Researcher: What is the starting design, and how does it sit on its target?

Modeller: It is an antibody Fv against the acetolactate synthase small subunit from an unclassified Candidatus Omnitrophota bacterium. Nothing here is measured: every structure and outcome is a prediction.

Target: MASERHTISCLVENHFGVLSRVSGLISARGFNIDSLTVSTTEDPTISRMTIVVDADALKLEQVKHQLYRLIDVIDVQELREGAFIDRELLLARVNANGAARAELERVASQFGGKLADAGDRSVVIEASGDTKTLDRLVERLKPHGITKLVRTGRVALEK

Starting design: VH: EVQLVESGGGLVQPGGSLRLSCAASGYDFSKGPVNWVRQAPGKGLEWVGWIKTRNERATYAADFKRRFTFSLDTSKSTAYLQMNSLRAEDTAVYYCAKEARAENHPFDTTMVWGQGTLVTVSS VL: DIQMTQSPSSLSASVGDRVTITCSASQDINYLLNWYQQKPGKAPKVLIYFASYLASGVPSRFSGSGSGTDFTLTISSLQPEDFATYYCQQDIVGPLTFGQGTKVEIK

The predicted pose of the binder on its target:
């Protein structure tokens, strides 16, 4: 079975140590985490973790089962491709001089982003969108020299 | 100090119904799932399923899905197994079990078992 | 479903003997394998978890080893109280499944 990217939405009690236990379990089982985001839900005693893992189908079922058995985990749901909305925020500092600045502004605009800061030798590009779109933006920025890249990780909500 | 006590077993005719209880103490009942496991006389152990007490979501092994139902009474820290359309092959000791309290164990945890309650299905 | 196969299904041994029981899983279960001891009329009691860790209060003559698909329970010097049936159990994915059991009897 081929390994591929999967998105898991996990509701947890908002208690001390929950993140450590979840990440420890995933690490101990040797699963590759692409990203993990955590925030409180509309109920401040409950948090949602959005976990993106690279796993085959068997490993994915193992991850879901192991997460579900944890004391502080309320629910575990796999979000299937095409059945959720995802968003991520990206900030990238990119080398820029003279003519390169105009090109970078054009690239940012193509991806629905903007320059969040413009200095003499670099710019900061801000963009939000789904993970795949931001991945393409990163590829378009690489030739200019990315000096710092910050991404929030995926948040996702089922349709 | 986690303790589980099953009750409600007894003699029942084929086609009948019976509800088993699993009274829990010594831990926060809202934490972690409760498992049901059975053992026919002279046979091995068979997982029936589990119910997550926090959200009341149940998972059943395929053979039991249509005839058995899990439920909870959180005010009594008690899990229930409702068995319907009973057959002779359902004769077994029924156990409830839950993982021992997980105190920063990153690995799998062991289960604490009740003493079991015997269900006999015969004419 | 993950099928668990134990060997042997029964054995006879004397006090002081070294006893070895094996368990094979139909799929890779990493280290998520428990061993239980059950005496007649009693609930199972855990001996070993995560393939090799002794549960609280279990004598050091018990040990477990293995990973992936092949696992072993060893009793280094059998004692009178060890005559019982032993089960392995995988817990990596539902449905949870048990081996068919190994009965250890007095010779």
């Amino acid at each position: 079975m081929a390994s591929e990217r999967h998105t898991i939405s996990c509701l947890v009690e908002n208690h001390f140590g929950v993140l450590s236990r979840v990440s420890g379990l995933i690490s101990a089982r040797g699963f590759n985490i692409d990203s993990l985001t955590v925030s409180t839900t509309e109920d401040p005693t409950i948090s949602r973790m959005t976990i993106v893992v690279d796993a085959d189908a068997l490993k994915l079922e193992q991850v879901k089962h192991q997460l579900y058995r944890l004391i502080d985990v309320i629910d575990v749901q796999e979000l299937r491709e095409g059945a959720f909305i995802d968003r991520e925020l990206l900030l990238a500092r990119v080398n820029a001089n003279g003519a390169a600045r105009a090109e970078l502004e054009r690239v940012a605009s193509q991806f629905g982003g903007k320059l969040a800061d413009a200095g003499d030798r670099s710019v900061v590009i801000e963009a939000s969108g789904d993970t795949k779109t931001l991945d393409r933006l990163v590829e378009r920025l690489k030739p200019h020299g990315i000096t710092k890249l910050v991404r929030t990780g995926r948040v996702a909500l089922e349709k | 100090e986690v303790q589980l006590v099953e009750s409600g077993g007894g003699l029942v005719q084929p086609g009948g119904s019976l509800r088993l209880s699993c009274a829990a103490s010594g831990y926060d009942f809202s934490k972690g799932p409760v498992n049901w496991v059975r053992q026919a006389p002279g046979k091995g152990l068979e997982w029936v399923g589990w119910i997550k007490t926090r959200n009341e979501r149940a998972t059943y092994a395929a053979d039991f899905k249509r005839r058995f139902t899990f439920s909870l009474d959180t005010s009594k820290s008690t899990a229930y197994l409702q068995m319907n359309s009973l057959r002779a092959e359902d004769t077994a000791v029924y156990y409830c079990a839950k993982e021992a309290r997980a105190e920063n164990h990153p690995f799998d945890t062991t289960m604490v078992w009740g003493q079991g309650t015997l269900v006999t299905v015969s004419s | 479903d993950i099928q668990m196969t134990q060997s042997p299904s029964s054995l006879s041994a004397s006090v002081g003997d070294r006893v070895t029981i094996t368990c094979s899983a139909s799929q890779d279960i990493n280290y998520l394998l428990n061993w239980y001891q059950q005496k007649p009329g009693k609930a199972p009691k855990v001996l070993i978890y995560f393939a090799s860790y002794l549960a609280s209060g279990v004598p050091s003559r018990f040990s477990g080893s293995g990973s992936g698909t092949d696992f072993t329970l060893t009793i280094s010097s059998l004692q009178p109280e060890d005559f019982a049936t032993y089960y392995c159990q995988q817990d990596i994915v539902g449905p949870l499944t048990f081996g068919q059991g190994t009965k250890v009897e007095i010779k």

Numbering runs sequentially along each chain. In CDR-H2, heavy W50 rests on target H65, Y68 and R69, while heavy K52 hydrogen-bonds to the backbone of target Y68, L70 and V73. Heavy R54 and R57 form salt bridges with target E13 and D75. CDR-L3 lies along the helix carrying target E61 to R69, and heavy E99 and light D91 both pair with that arginine. Heavy F107 and light L32 meet another helix, at target A28 and R29.

Researcher: What's heavy G32N/R54D likely to do to binding?

Modeller: Likely diminish it. Heavy G32, in CDR-H1, only grazes target I71, while heavy R54 pairs with target E13 and lies against I74. The mutant has no reliable pose. An aspartate facing E13 would turn attraction into repulsion, though losing the glycine may also matter.

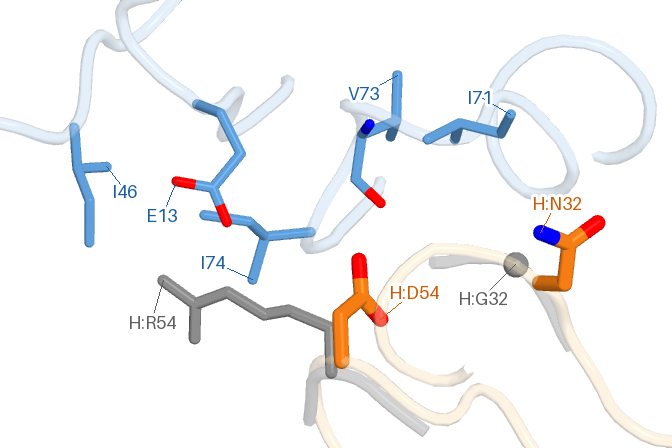
Heavy G32N/R54D, overlaid on the earlier pose near target E13, I71 and I74, with old side chains gray, new ones orange and target residues blue. In every panel, a dashed line is a polar contact in that particular model; the text goes by what most predictions agree on, which may be fewer bonds.

Researcher: Could heavy N55S/light L32A weaken the interaction?

Modeller: Yes, it likely weakens it. Heavy N55 hydrogen-bonds to target Y68 and the I74 backbone, and light L32, in CDR-L1, leans on target R29. This mutant cannot be placed confidently either. Both replacements are shorter and may fall short of those partners.

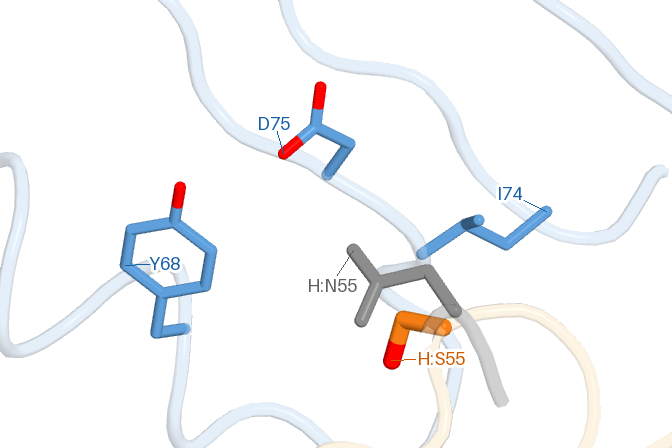
Heavy N55S beside target Y68, I74 and D75.

Researcher: With light F50W/L96T, does the binder become less sticky?

Modeller: Yes, it is predicted to be less sticky. Light F50, in CDR-L2, just brushes target R29, and light L96, in CDR-L3, brushes target H65. The mutant's pose is uncertain, and such faint contacts don't explain the loss.

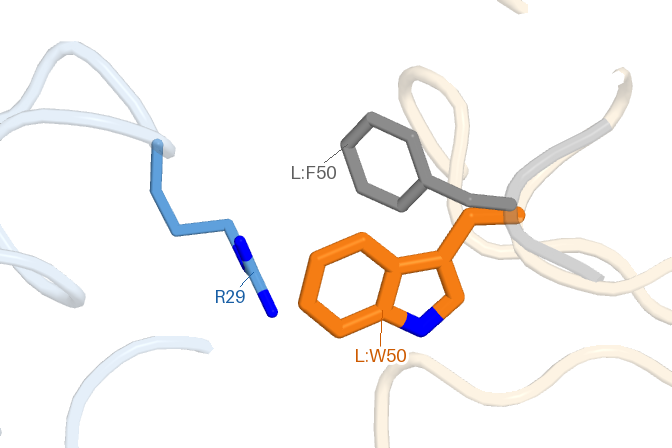
Light F50W, overlaid on the earlier pose beside target R29.

Researcher: Does heavy F107W make this a better binder?

Modeller: No, a worse one by prediction. The CDR-H3 phenylalanine sits against target A28, and with tryptophan no dependable pose emerges. The larger ring may not fit in these surroundings. The starting design is still the running best.

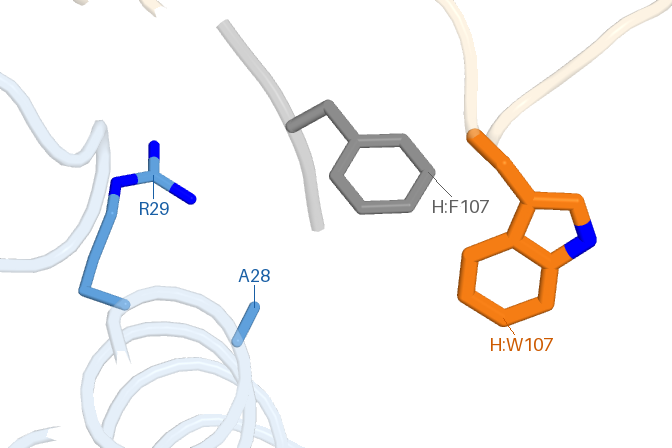
Heavy F107W, overlaid on the earlier pose near target A28 and R29.

Researcher: Would heavy E99Y/F107W bind any differently from the running best?

Modeller: Yes, it should bind more strongly, and it becomes the running best. Heavy 99, in CDR-H3, trades its salt bridge with target R69 for packing against that arginine. Heavy W107 now lies on target R21, G24 and L25, where the glycine leaves room for a broad ring. Heavy K52 gains contact with target I74, and heavy R101 with target R21, despite their shared charge.

Since F107W alone fares worse, the tyrosine seems to let the tryptophan settle. No mutant shows what E99Y does by itself.

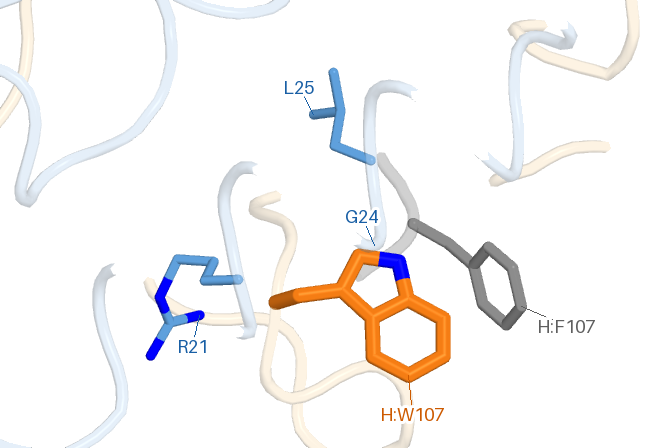
Heavy F107W near target R21, G24 and L25, with the old binder overlaid on the new pose.

Researcher: What's heavy Y99F/light G94L likely to do to binding?

Modeller: Likely very little, so it isn't kept. Heavy F99 still lies against target R69, suggesting the hydroxyl is dispensable. Light 94, in CDR-L3, loses its backbone hydrogen bond to target H65. Heavy N55, R101 and D108 also lose polar links to target D75, D72 and R69, respectively. The contacts don't explain why this costs so little.

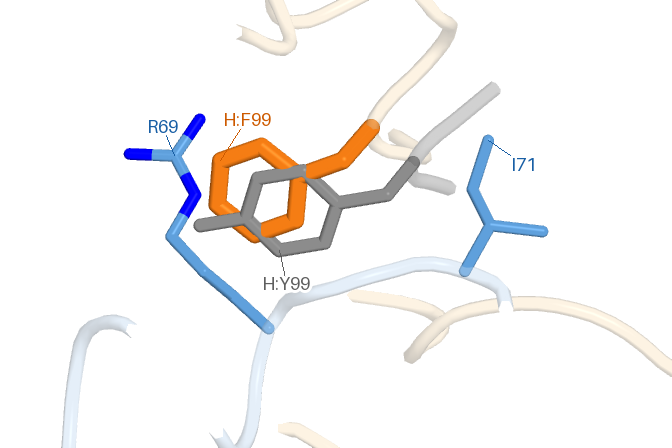
Heavy Y99F beside target R69 and I71.

Researcher: Could light N30Q/L32A weaken the interaction?

Modeller: Yes, it likely weakens it greatly. Light N30, in CDR-L1, skims target A28 and R29, and light L32 rests on target R29 and Q66. The mutant has no trustworthy pose. Both mutants containing L32A lose ground, hinting that alanine is too small here, but neither isolates it.

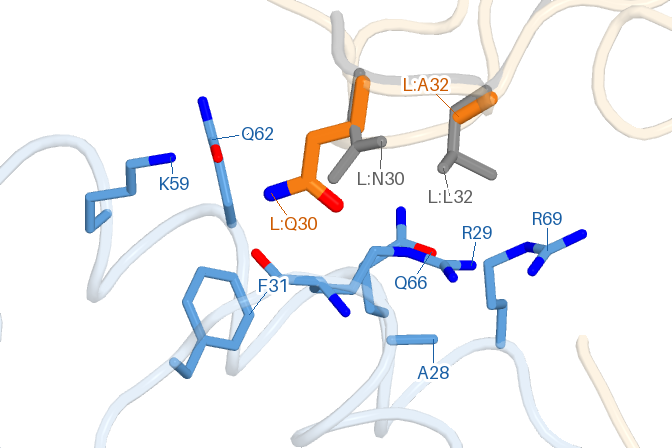
Light N30Q/L32A, overlaid on the earlier pose near target A28, R29, Q66 and R69.

Researcher: With heavy K31Q, does the binder become less sticky?

Modeller: No, it should be about equally sticky, and the lysine stays. In the running best, this CDR-H1 residue has only glancing contact with target H15, I71 and D72. Glutamine settles against I71, so the positive charge appears unnecessary.

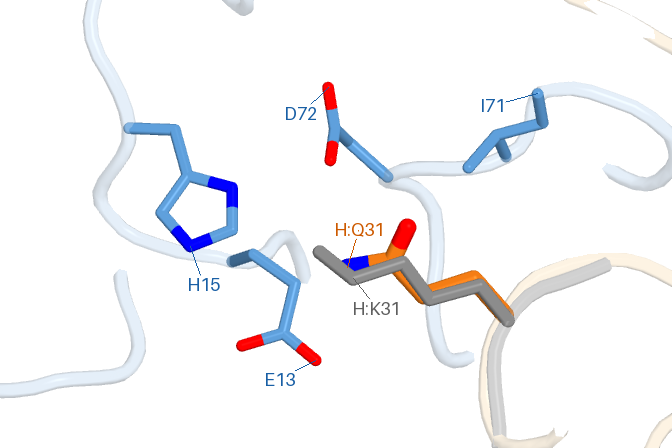
Heavy K31Q near target H15, I71 and D72.

Researcher: Does heavy K52L/R57L make this a better binder?

Modeller: No, the prediction is a worse one. Leucine at heavy 52 still touches target Y68, but loses I74 and cannot make the lysine's hydrogen bonds to the target backbone. Heavy 57 loses its salt bridge with target D75 and finds no stable partner. Heavy W50, heavy N55 and light G94 also shed contacts, although heavy K31 gains a salt bridge with target E13. This patch seems to need polar partners in CDR-H2.

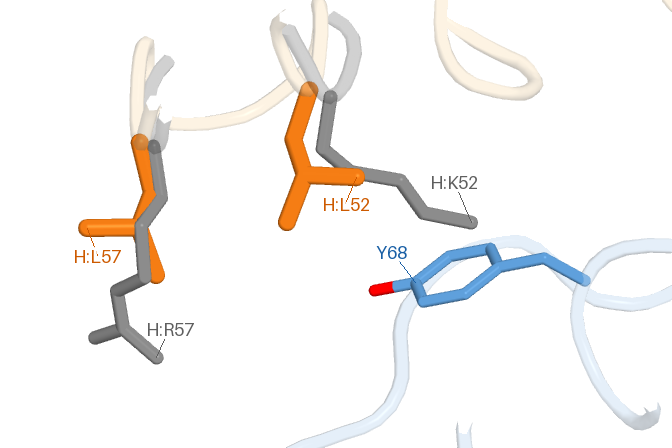
Heavy K52L/R57L near target Y68, with the old binder overlaid on the new pose.

Researcher: Would heavy G32W/Y99I bind any differently from the running best?

Modeller: Yes, it is expected to bind far more weakly, and its pose is unclear. Tryptophan adds great bulk where glycine just reaches target I71, and isoleucine removes the flat ring lying against target R69. Either could be responsible.

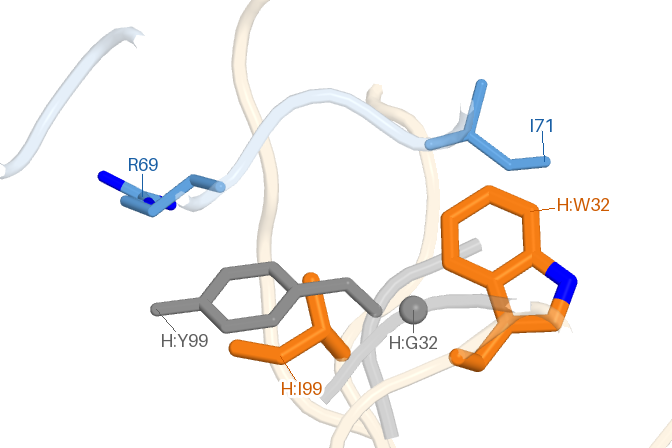
Heavy G32W/Y99I beside target R69 and I71.

Researcher: What's light L32D likely to do to binding?

Modeller: Likely enhance it greatly, making this the running best. Where leucine rests on target R29 and Q66, aspartate forms salt bridges with target R29 and R69. Light F50 also settles onto target A28 and R29, while heavy T109 loses a backbone hydrogen bond to R69. This mutation stands alone, so it earns the credit, probably by placing negative charge between the arginines.

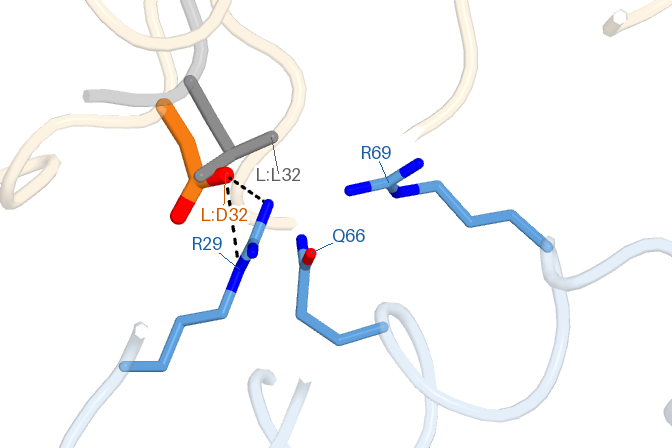
Light L32D beside target R29, Q66 and R69.

Researcher: Could heavy A100V/D108E weaken the interaction?

Modeller: Unlikely; it should strengthen it, and both CDR-H3 mutations are carried forward. Heavy 100 only brushes target I71 before and after, and heavy 108 keeps its salt bridges with target R29 and R69. Glutamate's longer reach or valine's bulk might improve the fit, but the contacts don't settle it.

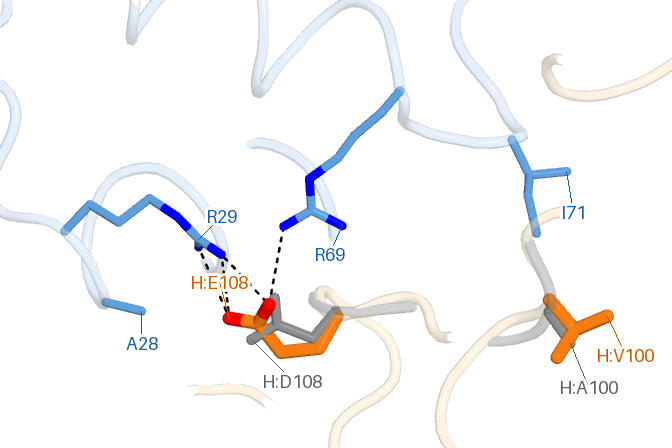
Heavy A100V/D108E near target R29, R69 and I71.

Researcher: With light D91F/L96F, does the binder become less sticky?

Modeller: Yes, far less sticky by prediction. Light D91 pairs with target R69 and hydrogen-bonds to target H65 and Q66, while light L96 grazes H65. The mutant adopts a different pose, with light F91 just reaching target R21 and light F96 against target I71. Losing the acid plausibly unseats CDR-L3, though the added bulk could too.

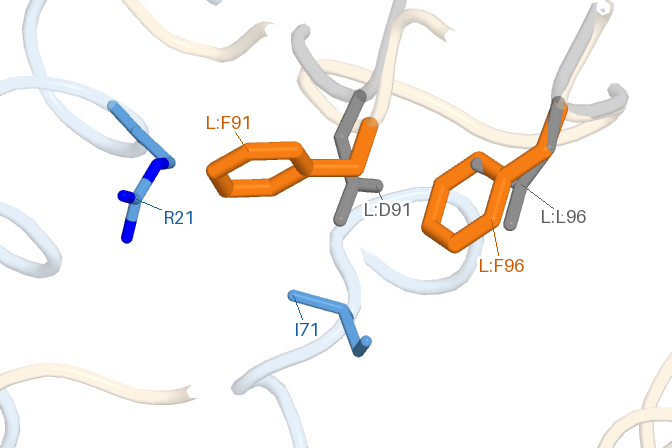
Light D91F/L96F near target R21 and I71, with the old binder overlaid on the new pose.

Researcher: Does heavy E108D/light D32V make this a better binder?

Modeller: No, it is modelled as a worse one. Heavy D108 still bridges target R29 and R69, but light V32 exchanges its salt bridges for packing on target R29 and Q66, much like the original leucine. Heavy P106 loses contact with target R21, and gains at heavy W107, heavy T109 and light I92 don't compensate. The lost charge is the likelier cause, though undoing D108E may contribute.

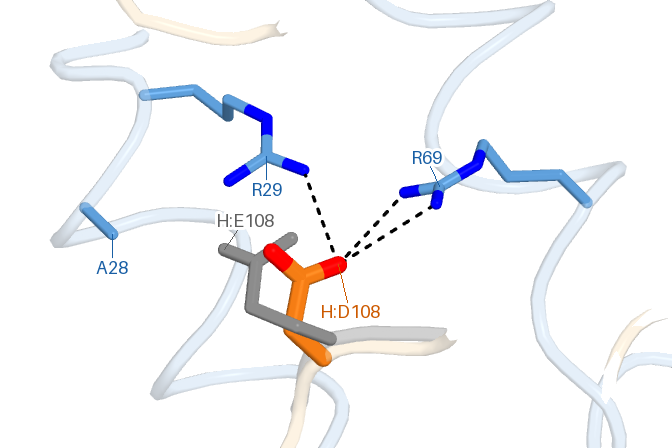
Heavy E108D near target A28, R29 and R69.

Researcher: Which design comes out best overall?

Modeller: The one carrying heavy E99Y/A100V/F107W/D108E and light L32D. It is predicted to bind far better than the start, with a confidently modelled interface.

Final design: VH: EVQLVESGGGLVQPGGSLRLSCAASGYDFSKGPVNWVRQAPGKGLEWVGWIKTRNERATYAADFKRRFTFSLDTSKSTAYLQMNSLRAEDTAVYYCAKYVRAENHPWETTMVWGQGTLVTVSS VL: DIQMTQSPSSLSASVGDRVTITCSASQDINYDLNWYQQKPGKAPKVLIYFASYLASGVPSRFSGSGSGTDFTLTISSLQPEDFATYYCQQDIVGPLTFGQGTKVEIK

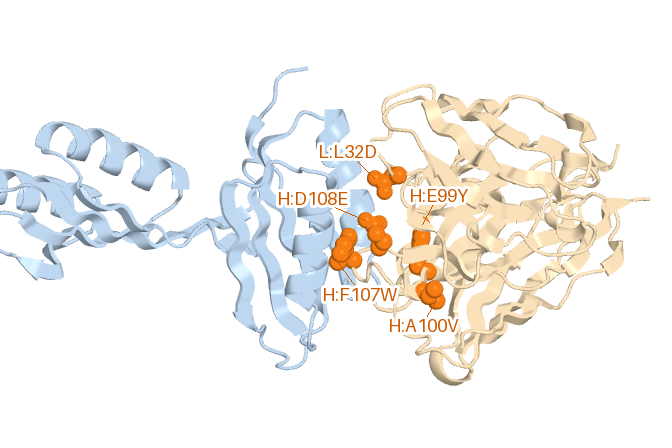
The whole final complex, with the target pale blue, the binder pale orange and side chains that differ from the start as orange spheres.

Researcher: What does this target want from a binder?

Modeller: The predictions favor acids around target R29 and R69, at light 32, light 91 and heavy 108, with the clearest evidence for aspartate at light 32. They favor an aromatic ring at heavy 99 against R69 and, in its company, tryptophan at heavy 107 over target R21, G24 and L25. They also favor keeping heavy W50, K52, R54 and N55, which supply packing, hydrogen bonds and positive charge around target Y68, I74 and E13. Heavy 31 tolerates glutamine.

They disfavor F107W alone. On the less certain evidence of paired mutations, they also disfavor an acid facing target E13, leucines at heavy 52 and 57, replacing heavy G32, alanine or valine at light 32, and phenylalanines at light 91 and 96.